Q: The target is a DUF1801 domain-containing protein from Actinomycetes, and the binder is an antibody Fv.

Target sequence: MDEAVRRYRDEIAGPHQPLFDRLHRLILTTCPDAEVALSYGMPTYRVGTRRLNVGAWKHGLSLYVSPNRDGGFSTRHPELAAGKGTIKLSTDAAAGISDKEFQDLIRAALCN

Starting heavy and light chains, each numbered from its own first residue: VH: EVQLVQSGAEVKKPGASVKVSCKASGYTSTNYQMYWVRQAPGQGLEWIGEIKTWENKINFNEKFKSRATLTVDTSTSTAYLELSSLRSEDTAVYYCARVEIDTYWGQGTLVTVSS VL: DIQMTQSPSSLSASVGDRVTITCKASQNVGHLLAWFQQKPGKAPKGLIRSADLLYSGVPSRFSGSGSGTDFTLTISSLQPEDFATYYCQQFFSIPLTFGQGTKVEIK

Predicted starting complex, target first:
């Protein structure tokens, strides 16, 4: 893990760190070619010109993805959608989302 | 900790160019984002453009795109803003900022454009 | 370009007052908003990142809230050293625009 991304992760509030670790693992196992660094002050995963950003907030994480490239995630989970390409993941809400659902999102965003 | 030190104040005539430097020291990742902002006297903050070393991208506010050049010298950890065809309304303090988790700011460089 | 509109443009308040500054984005920016403090003659200083996360070393009387288009900076008990101009900045899309600023004066 890049040193800056590791520092970012360590500054996430303790209850939300497991969600970051889960998403980080799922991104890299789903898209092994993904690179990660900080961009706009948050962890950003990249394959070619495609990006998935993961940013923390007080009660969880948000994912920033191209609206056309979320694999239908926002349609299936409209309560988590917050405008174009933003998925708001409180830690409690994320606990109800399966790894497969996240992998489908990640694949559509980065490697499909 | 990251420290940003900018070059000194400049006085220029209309039509000239200015090149402001911003040297980073302390913790210096090779993957970083630097942006430039200016502030005219008594005015707010205006974003000029950015360089993102990981993405190898330079982006500008369209207002400045035809006159601004952003470069980095990685061997000296120094970023540069060059602004050409200066006018009196370009009189401002020019800041560099480095975005990591927190945003770090240089001390500012006053550029005065007067005839 | 995303327009960032701050309210009010200026205010006067007494030491100990609760101060609220708002920032409205012309389109959804998620949590990608920061707040900066600028004192006269000084570079801006970061207060809040990600709309509601406090920078290290910033006093706990500062807090941020909001997501999407409507954001608030709150100073719970104004101190004399809080005389400054406050700016929001969105980090969602280039240009990374600032609000026009809110000048806070201590009575």
């Amino acid at each position: 893990m890049d040193e800056a991304v590791r520092r970012y992760r360590d500054e996430i509030a303790g209850p939300h760190q497991p969600l970051f670790d889960r998403l980080h693992r799922l991104i890299l196992t789903t898209c092994p070619d993904a690179e990660v660094a900080l961009s706009y002050g948050m962890p950003t995963y990249r394959v070619g010109t495609r990006r998935l950003n993961v940013g923390a907030w007080k009660h969880g994480l948000s994912l920033y993805v191209s609206p056309n490239r979320d694999g239908g995630f926002s349609t299936r989970h409209p309560e988590l959608a917050a405008g174009k390409g933003t998925i708001k993941l409180s830690t409690d809400a994320a606990a109800g989302i399966s790894d497969k659902e996240f992998q489908d999102l990640i694949r559509a965003a980065l490697c499909n | 900790e990251v420290q940003l030190v900018q070059s000194g104040a400049e006085v220029k005539k209309p039509g000239a160019s200015v090149k402001v430097s911003c040297k980073a020291s302390g913790y210096t990742s090779t993957n970083y984002q630097m942006y430039w902002v200016r502030q005219a006297p008594g005015q707010g903050l205006e974003w000029i453009g950015e360089i993102k070393t990981w993405e190898n991208k330079i982006n500008f506010n369209e207002k400045f795109k035809s006159r601004a050049t952003l470069t980095v010298d990685t061997s000296t950890s120094t970023a540069y803003l060059e602004l050409s065809s200066l006018r009196s309304e370009d009189t401002a303090v020019y800041y560099c900022a480095r975005v990591e988790i927190d945003t770090y700011w240089g001390q500012g460089t006053l550029v005065t454009v007067s005839s | 370009d995303i327009q960032m509109t701050q309210s009010p443009s200026s205010l006067s308040a007494s030491v100990g007052d609760r101060v609220t500054i708002t920032c409205k984005a012309s389109q959804n920016v998620g949590h990608l908003l920061a707040w900066f403090q600028q004192k006269p003659g000084k570079a801006p200083k970061g207060l809040i990142r990600s709309a509601d996360l406090l920078y290290s070393g910033v006093p706990s009387r500062f807090s941020g809230s909001g997501s999407g288009t409507d954001f608030t900076l709150t100073i719970s008990s104004l101190q004399p050293e809080d005389f400054a101009t406050y700016y929001c900045q969105q980090f969602f899309s280039i240009p990374l625009t600032f609000g026009q600023g809110t000048k806070v004066e201590i009575k």

All the binding effects discussed here are computed predictions; none has been measured. The first variant carries the light-chain mutation Phe92Trp, in CDR-L3. Is predicted binding to the target tightened or loosened?

A: Loosened, by the look of the prediction, so the starting design remains the incumbent. Phe92 makes only slight contact with the target's Tyr64, Lys84 and Thr86. Trp92 packs properly against Tyr64, but elsewhere heavy Glu55 loses its hydrogen bond to the target's Ser39 and light Asn28 loses its packing on Gly83. The larger ring may gain its own contact at its neighbours' expense.

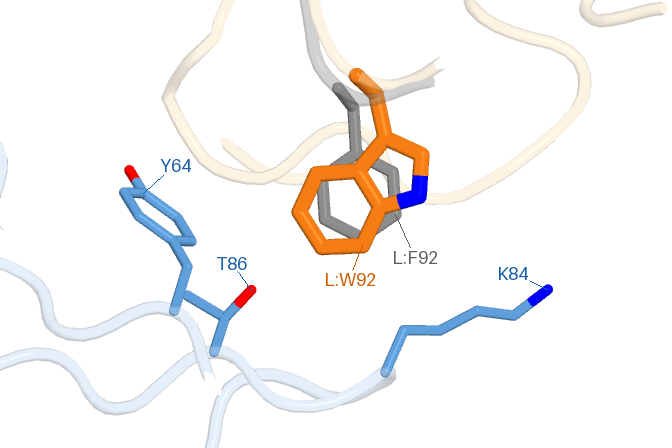
Close-up of light Phe92Trp with the target's Tyr64, Lys84 and Thr86; the old side chain is gray, the new one orange and the target's residues blue. Throughout, dashed lines are the polar contacts of just the one model drawn; the text counts only contacts that most of the models share.

Q: Next is light Leu32Tyr, in CDR-L1. What's it likely to do to binding?

A: Likely diminish it, and by a large margin; the incumbent stays. Leu32 packs on the target's Met42 and Tyr64. With Tyr32 the model no longer places the binder reliably, so there are no new contacts to read. A plausible reason is that tyrosine brings both extra bulk and a polar hydroxyl to a spot where a nonpolar side chain was packing.

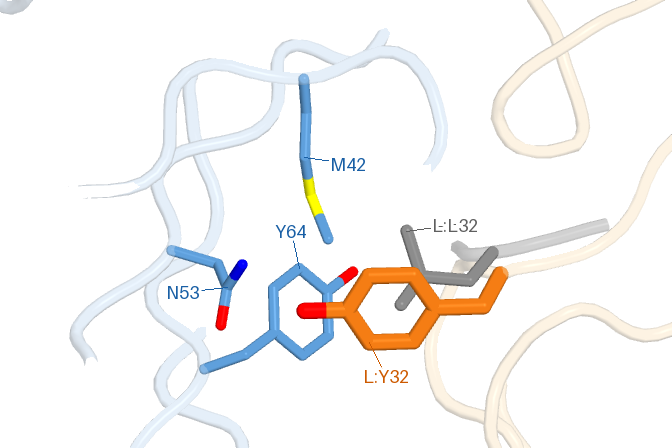
Close-up of light Leu32Tyr, laid onto the earlier design's pose, with the target's Met42, Asn53 and Tyr64.

Q: What would you expect if light Leu53Ser, in CDR-L2, were applied to the incumbent?

A: Expect much weaker binding, on the prediction, and no change of incumbent. Leu53 packs on the target's Ala56 and Trp57; Ser53 holds no lasting contact with the target. Heavy Trp54 also loses its packing on Glu35, Val36 and Thr44. Serine is small and polar, so it probably can't replace leucine's nonpolar surface against Trp57.

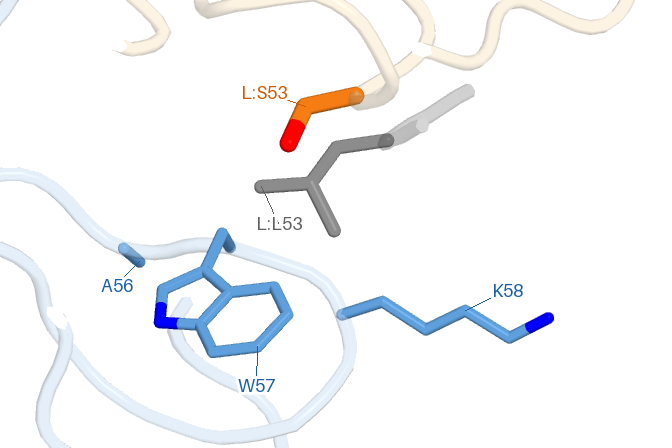
Close-up of light Leu53Ser with the target's Ala56, Trp57 and Lys58.

Q: Back to light position 32, this time with Leu32Asn. Would that strengthen how the binder grips the target?

A: No, the predicted grip is far weaker, and the incumbent stays. Leucine's packing on the target's Met42 and Tyr64 is again at stake, and again the variant has no trustworthy modelled position. Asparagine is close to leucine in size but polar, which suggests that polarity alone is poorly suited here.

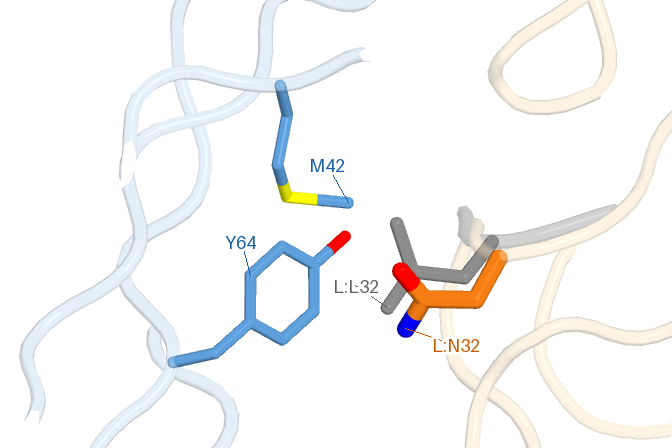
Close-up of light Leu32Asn with the target's Met42 and Tyr64.

Q: With light Leu96Tyr, in CDR-L3, is binding tightened or loosened?

A: Loosened, and heavily, according to the prediction; the incumbent is unchanged. Leu96 packs on the target's Tyr40. Once it becomes tyrosine, the model can't settle on a dependable arrangement. Tyrosine is considerably larger than leucine, so crowding is a reasonable guess, though the contacts can't confirm it.

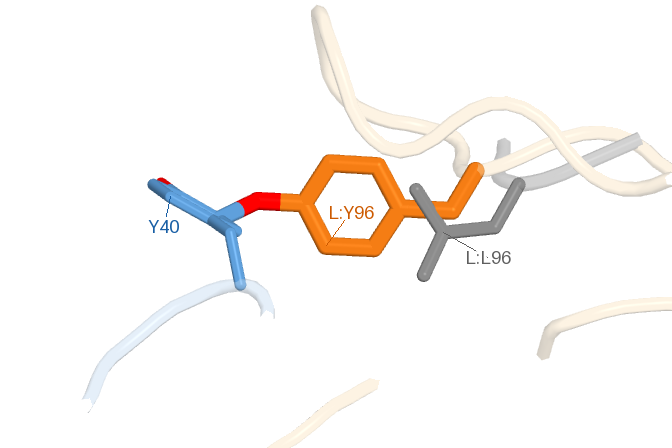
Close-up of light Leu96Tyr with the target's Tyr40.

Q: What's light Gly30Ala, in CDR-L1, likely to do?

A: Likely enhance binding, so this variant becomes the incumbent. Gly30 only grazes the target's Tyr64 and Thr86, while Ala30 packs on both. Light Leu53 also gains packing on Lys58, and light Phe92 on Lys84. There are losses: light Asn28 leaves Gly83, and hydrogen bonds from light His31's backbone to Tyr64 and from light Ser67 to Lys88 disappear. The added methyl group probably helps by giving the target a little nonpolar surface where glycine has no side chain.

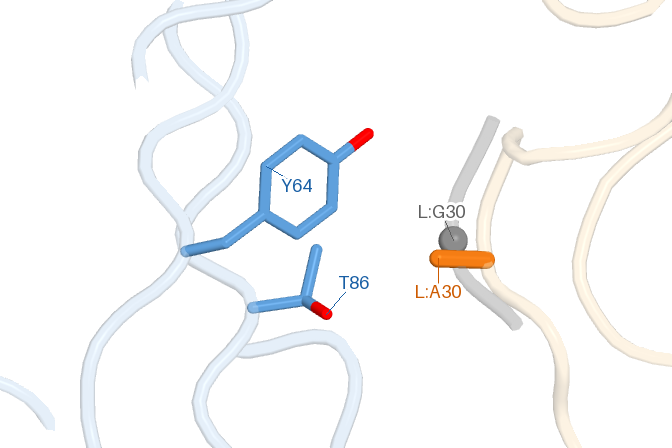
Close-up of light Gly30Ala with the target's Tyr64 and Thr86.

Q: Now heavy Gln33Asp, in CDR-H1, made on the Ala30 design. What would you expect?

A: Expect stronger binding, probably; the mutation is carried forward. Gln33 hydrogen-bonds to the backbone of the target's Tyr40 and packs on its ring. Asp33 keeps the hydrogen bond but not the packing. Nearby, heavy Glu50 loses its contacts with Tyr40, while heavy Lys52 gains a hydrogen bond to Ser39 and no longer sits close to the target's Arg51. Relief of that repulsion between like charges may contribute, but the contacts don't fully explain the gain.

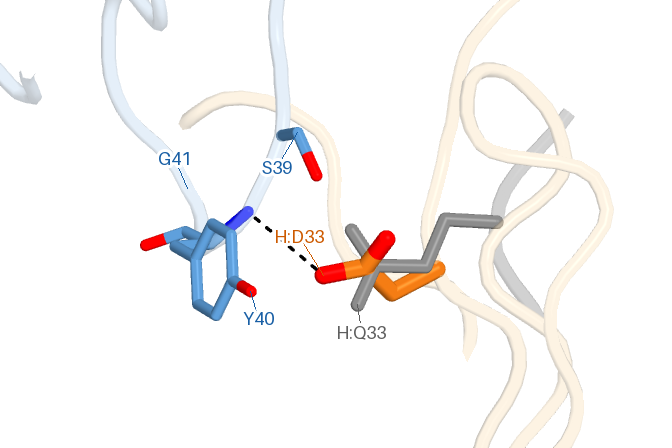
Close-up of heavy Gln33Asp with the target's Ser39, Tyr40 and Gly41.

Q: Would heavy Trp54Asp, in CDR-H2, strengthen the grip?

A: No, it weakens the predicted grip, and the incumbent stays. Trp54 packs across the target's Glu35, Val36, Ala37, Thr44 and Arg46; Asp54 reaches only Ala37. New contacts appear, including hydrogen bonds from heavy Asn31 to Asp2 and from heavy Glu50 to Tyr40, but heavy Glu55 loses its bond to Ser39. The small, charged aspartate probably can't make up for the broad aromatic surface.

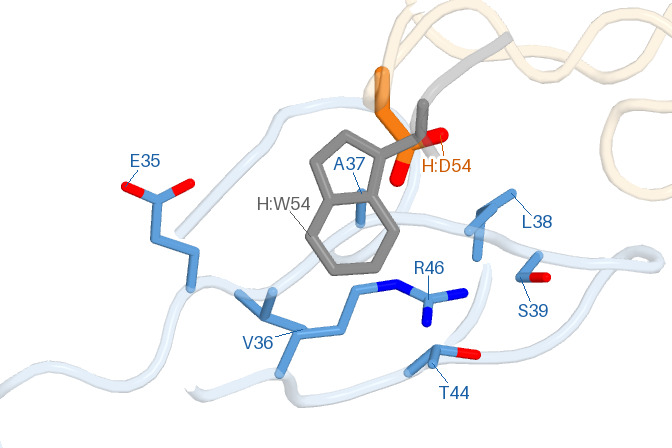
Close-up of heavy Trp54Asp with the target's Glu35, Val36, Ala37, Leu38, Ser39, Thr44 and Arg46.

Q: The next variant combines four mutations: heavy Thr28Leu in CDR-H1, heavy Trp54Phe in CDR-H2, heavy Val99Trp in CDR-H3 and light Phe91Tyr in CDR-L3. Is binding tightened or loosened?

A: Tightened, by the look of the prediction, and all four go into the new incumbent. Phe54 keeps all of Trp54's packing and adds a backbone hydrogen bond to the target's Arg46. Trp99 packs on Tyr40 and Gly41, where Val99 only brushed Gly41, and Tyr91 packs on Tyr40, where Phe91 had slight contact. Leu28, however, gives up Thr28's hydrogen bond to Arg7. Added aromatic packing is a plausible cause, but the result can't be credited to any one mutation.

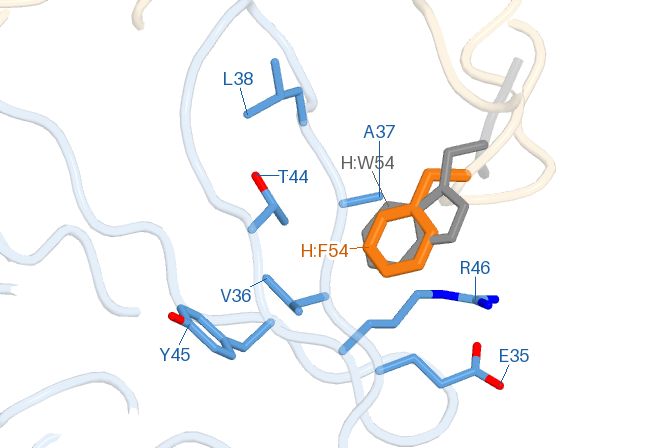
Close-up of heavy Trp54Phe with the target's Glu35, Val36, Ala37, Leu38, Thr44, Tyr45 and Arg46.

Q: On that new background, what's light Leu96Ile likely to do?

A: Likely nothing much; binding is predicted to be about the same, and the incumbent stays. Ile96 packs on the target's Tyr40 just as Leu96 does, and light Ala30 picks up packing on Tyr64. The two side chains are similar in size and equally nonpolar, which fits the result.

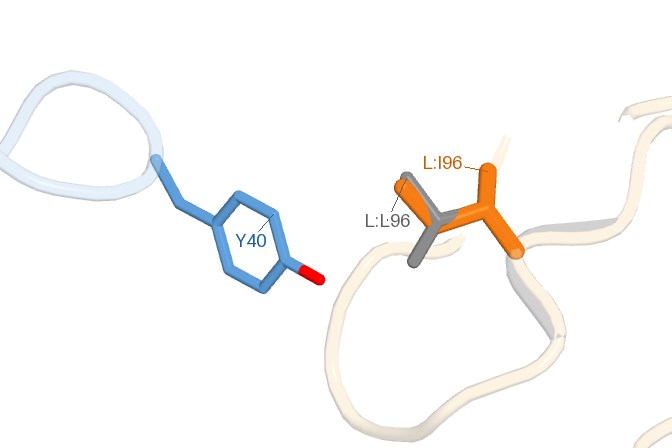
Close-up of light Leu96Ile with the target's Tyr40.

Q: And light Leu96His?

A: Expect roughly unchanged binding, again with no change of incumbent. His96 keeps the packing on the target's Tyr40 and adds a hydrogen bond to it, but the backbone-to-backbone hydrogen bond between heavy Glu100 and Gly41 is lost. The gain and the loss may offset each other.

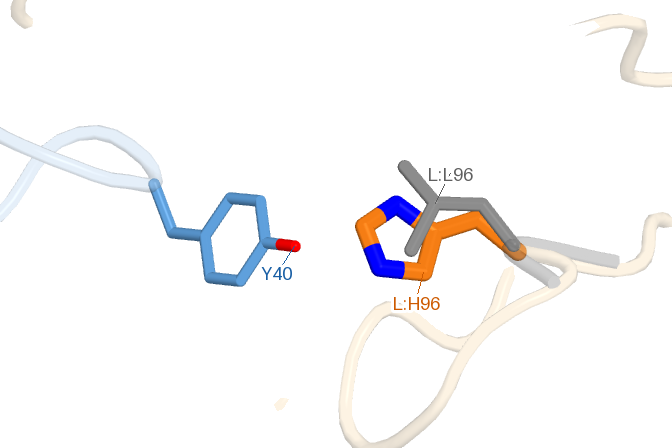
Close-up of light Leu96His with the target's Tyr40.

Q: Light position 32 once more: would Leu32Phe strengthen the grip?

A: No, the predicted grip weakens, and the incumbent stays. Phe32 still packs on the target's Met42 and Tyr64. The losses are around it: light Gln27's hydrogen bond to Lys84, light Ser50's to the backbone of Ala56, and light Leu53's packing on Lys58. Phenylalanine is nonpolar but bulkier than leucine, so it may be pushing its neighbours out of place.

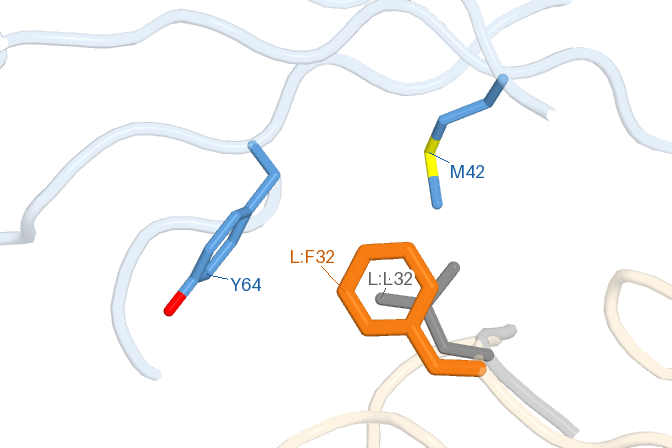
Close-up of light Leu32Phe with the target's Met42 and Tyr64.

Q: With heavy Asn31Arg, in CDR-H1, is binding tightened or loosened?

A: Seemingly neither, so the incumbent holds. Both Asn31 and Arg31 pack on the target's Ala37. Around them, heavy Leu28 gains packing on Arg7 and heavy Ser29 a hydrogen bond to Asp2, but heavy Tyr27 loses its contacts with Glu3 and heavy Lys57 comes near Arg51, a like charge. These changes plausibly cancel out.

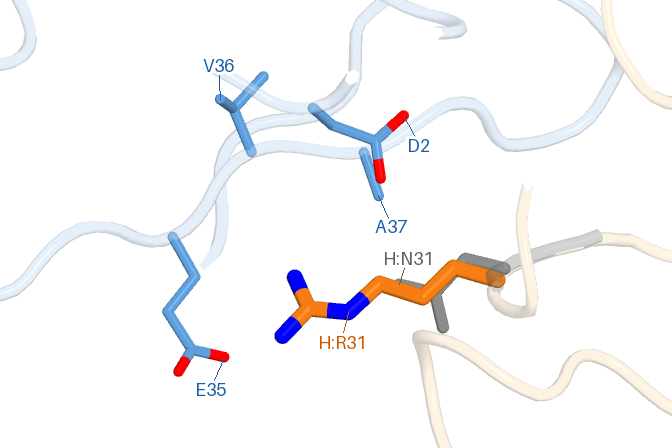
Close-up of heavy Asn31Arg with the target's Asp2, Glu35, Val36 and Ala37.

Q: Another four-mutation variant: heavy Asp33Lys, with light His31Trp, Ser50Phe and Phe92Asp. What's it likely to do?

A: Likely diminish binding severely; none of the four is kept. In the incumbent, Asp33 hydrogen-bonds to the backbone of the target's Tyr40 and packs on that residue, His31 packs on Trp57, Ser50 hydrogen-bonds to the backbone of Ala56, and Phe92 packs on Lys84. The variant yields no reliable placement for any of the replacements. Each changes size, charge or polarity sharply, but the blame can't be divided among them.

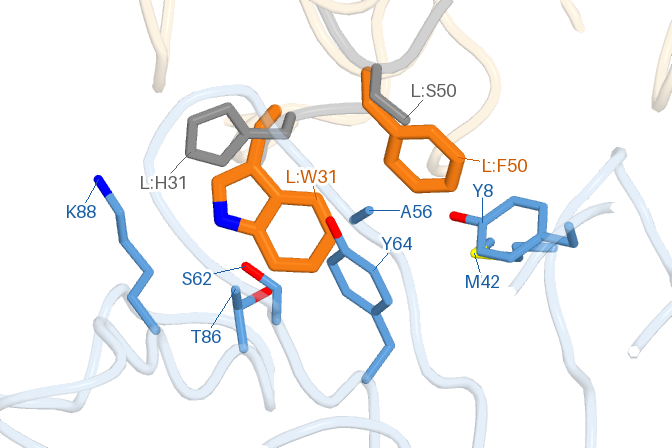
Close-up of light His31Trp and Ser50Phe, laid onto the earlier design's pose, with the target's Tyr8, Met42, Ala56, Ser62, Tyr64, Thr86 and Lys88.

Q: What would you expect if heavy Trp99Val returned that position to its original residue?

A: Expect roughly unchanged binding, with the incumbent kept. Val99 gives up tryptophan's packing on the target's Tyr40 and Gly41, heavy Glu50 loses its contacts with Tyr40, and heavy Glu55 loses its salt bridge with Arg51. In return, heavy Ser29 hydrogen-bonds to Arg7, heavy Asp33 to Ser39, and heavy Phe54 packs on Ser39. So Trp99 alone doesn't seem to account for the gain of the four-mutation variant that introduced it.

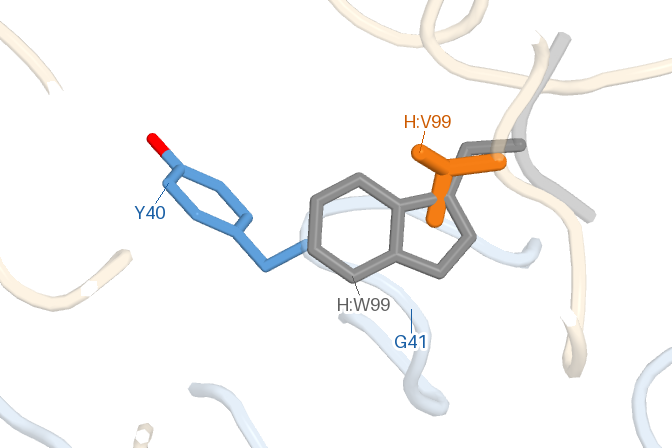
Close-up of heavy Trp99Val with the target's Tyr40 and Gly41.

Q: Would heavy Lys52Tyr, in CDR-H2, strengthen the grip?

A: No, the predicted grip is far weaker, and the incumbent stays. Lys52 hydrogen-bonds to the target's Ser39 and packs on Tyr40. Tyr52 has no dependable modelled position. Tyrosine lacks lysine's charge and has a bulky ring instead of a flexible chain, which may be why it doesn't suit this spot.

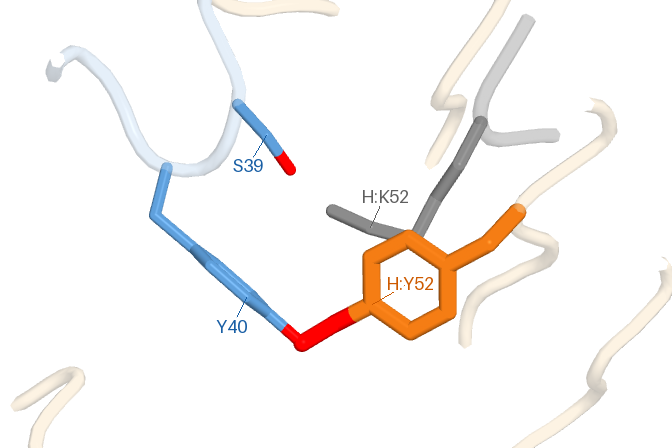
Close-up of heavy Lys52Tyr with the target's Ser39 and Tyr40.

Q: Which design does that leave on top?

A: The one with light Ala30 and Tyr91 and heavy Leu28, Asp33, Phe54 and Trp99. Its predicted binding is far better than the starting design's, and its interface is modelled with confidence.

Final heavy and light chains: VH: EVQLVQSGAEVKKPGASVKVSCKASGYLSTNYDMYWVRQAPGQGLEWIGEIKTFENKINFNEKFKSRATLTVDTSTSTAYLELSSLRSEDTAVYYCARWEIDTYWGQGTLVTVSS VL: DIQMTQSPSSLSASVGDRVTITCKASQNVAHLLAWFQQKPGKAPKGLIRSADLLYSGVPSRFSGSGSGTDFTLTISSLQPEDFATYYCQQYFSIPLTFGQGTKVEIK

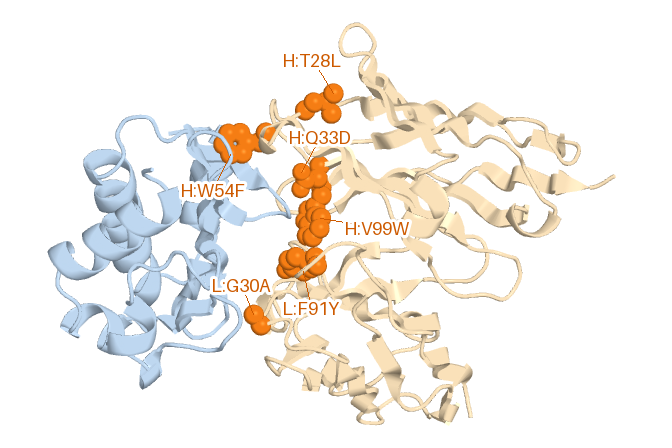
The whole final complex, with the target pale blue, the binder pale orange and the side chains that differ from the start as orange spheres.

Q: So what does this target want from a binder?

A: On the light chain, the predictions favor leucine at 32, against the target's Met42 and Tyr64: polar or bulkier replacements all do worse. They also favor leucine at 53, against Ala56 and Trp57, where serine fails badly. Alanine suits position 30 better than glycine. Position 96, facing Tyr40, accepts leucine, isoleucine or histidine, but tyrosine did badly there in the starting design. Phenylalanine at 92 is preferred to tryptophan.

On the heavy chain, position 54 wants a broad aromatic side chain across Glu35 to Ala37, Thr44 and Arg46. Tryptophan and phenylalanine both provide it and aspartate doesn't, though phenylalanine was never tested alone. Aspartate at 33 is favored over glutamine, and lysine at 52 should stay. Positions 31 and 99 look tolerant of the changes tried. The separate value of heavy Leu28 and light Tyr91 remains unknown.

What to avoid, then, is polarity at light 32 and 53, extra bulk at light 32, and trading away the aromatic at heavy 54 or the lysine at heavy 52.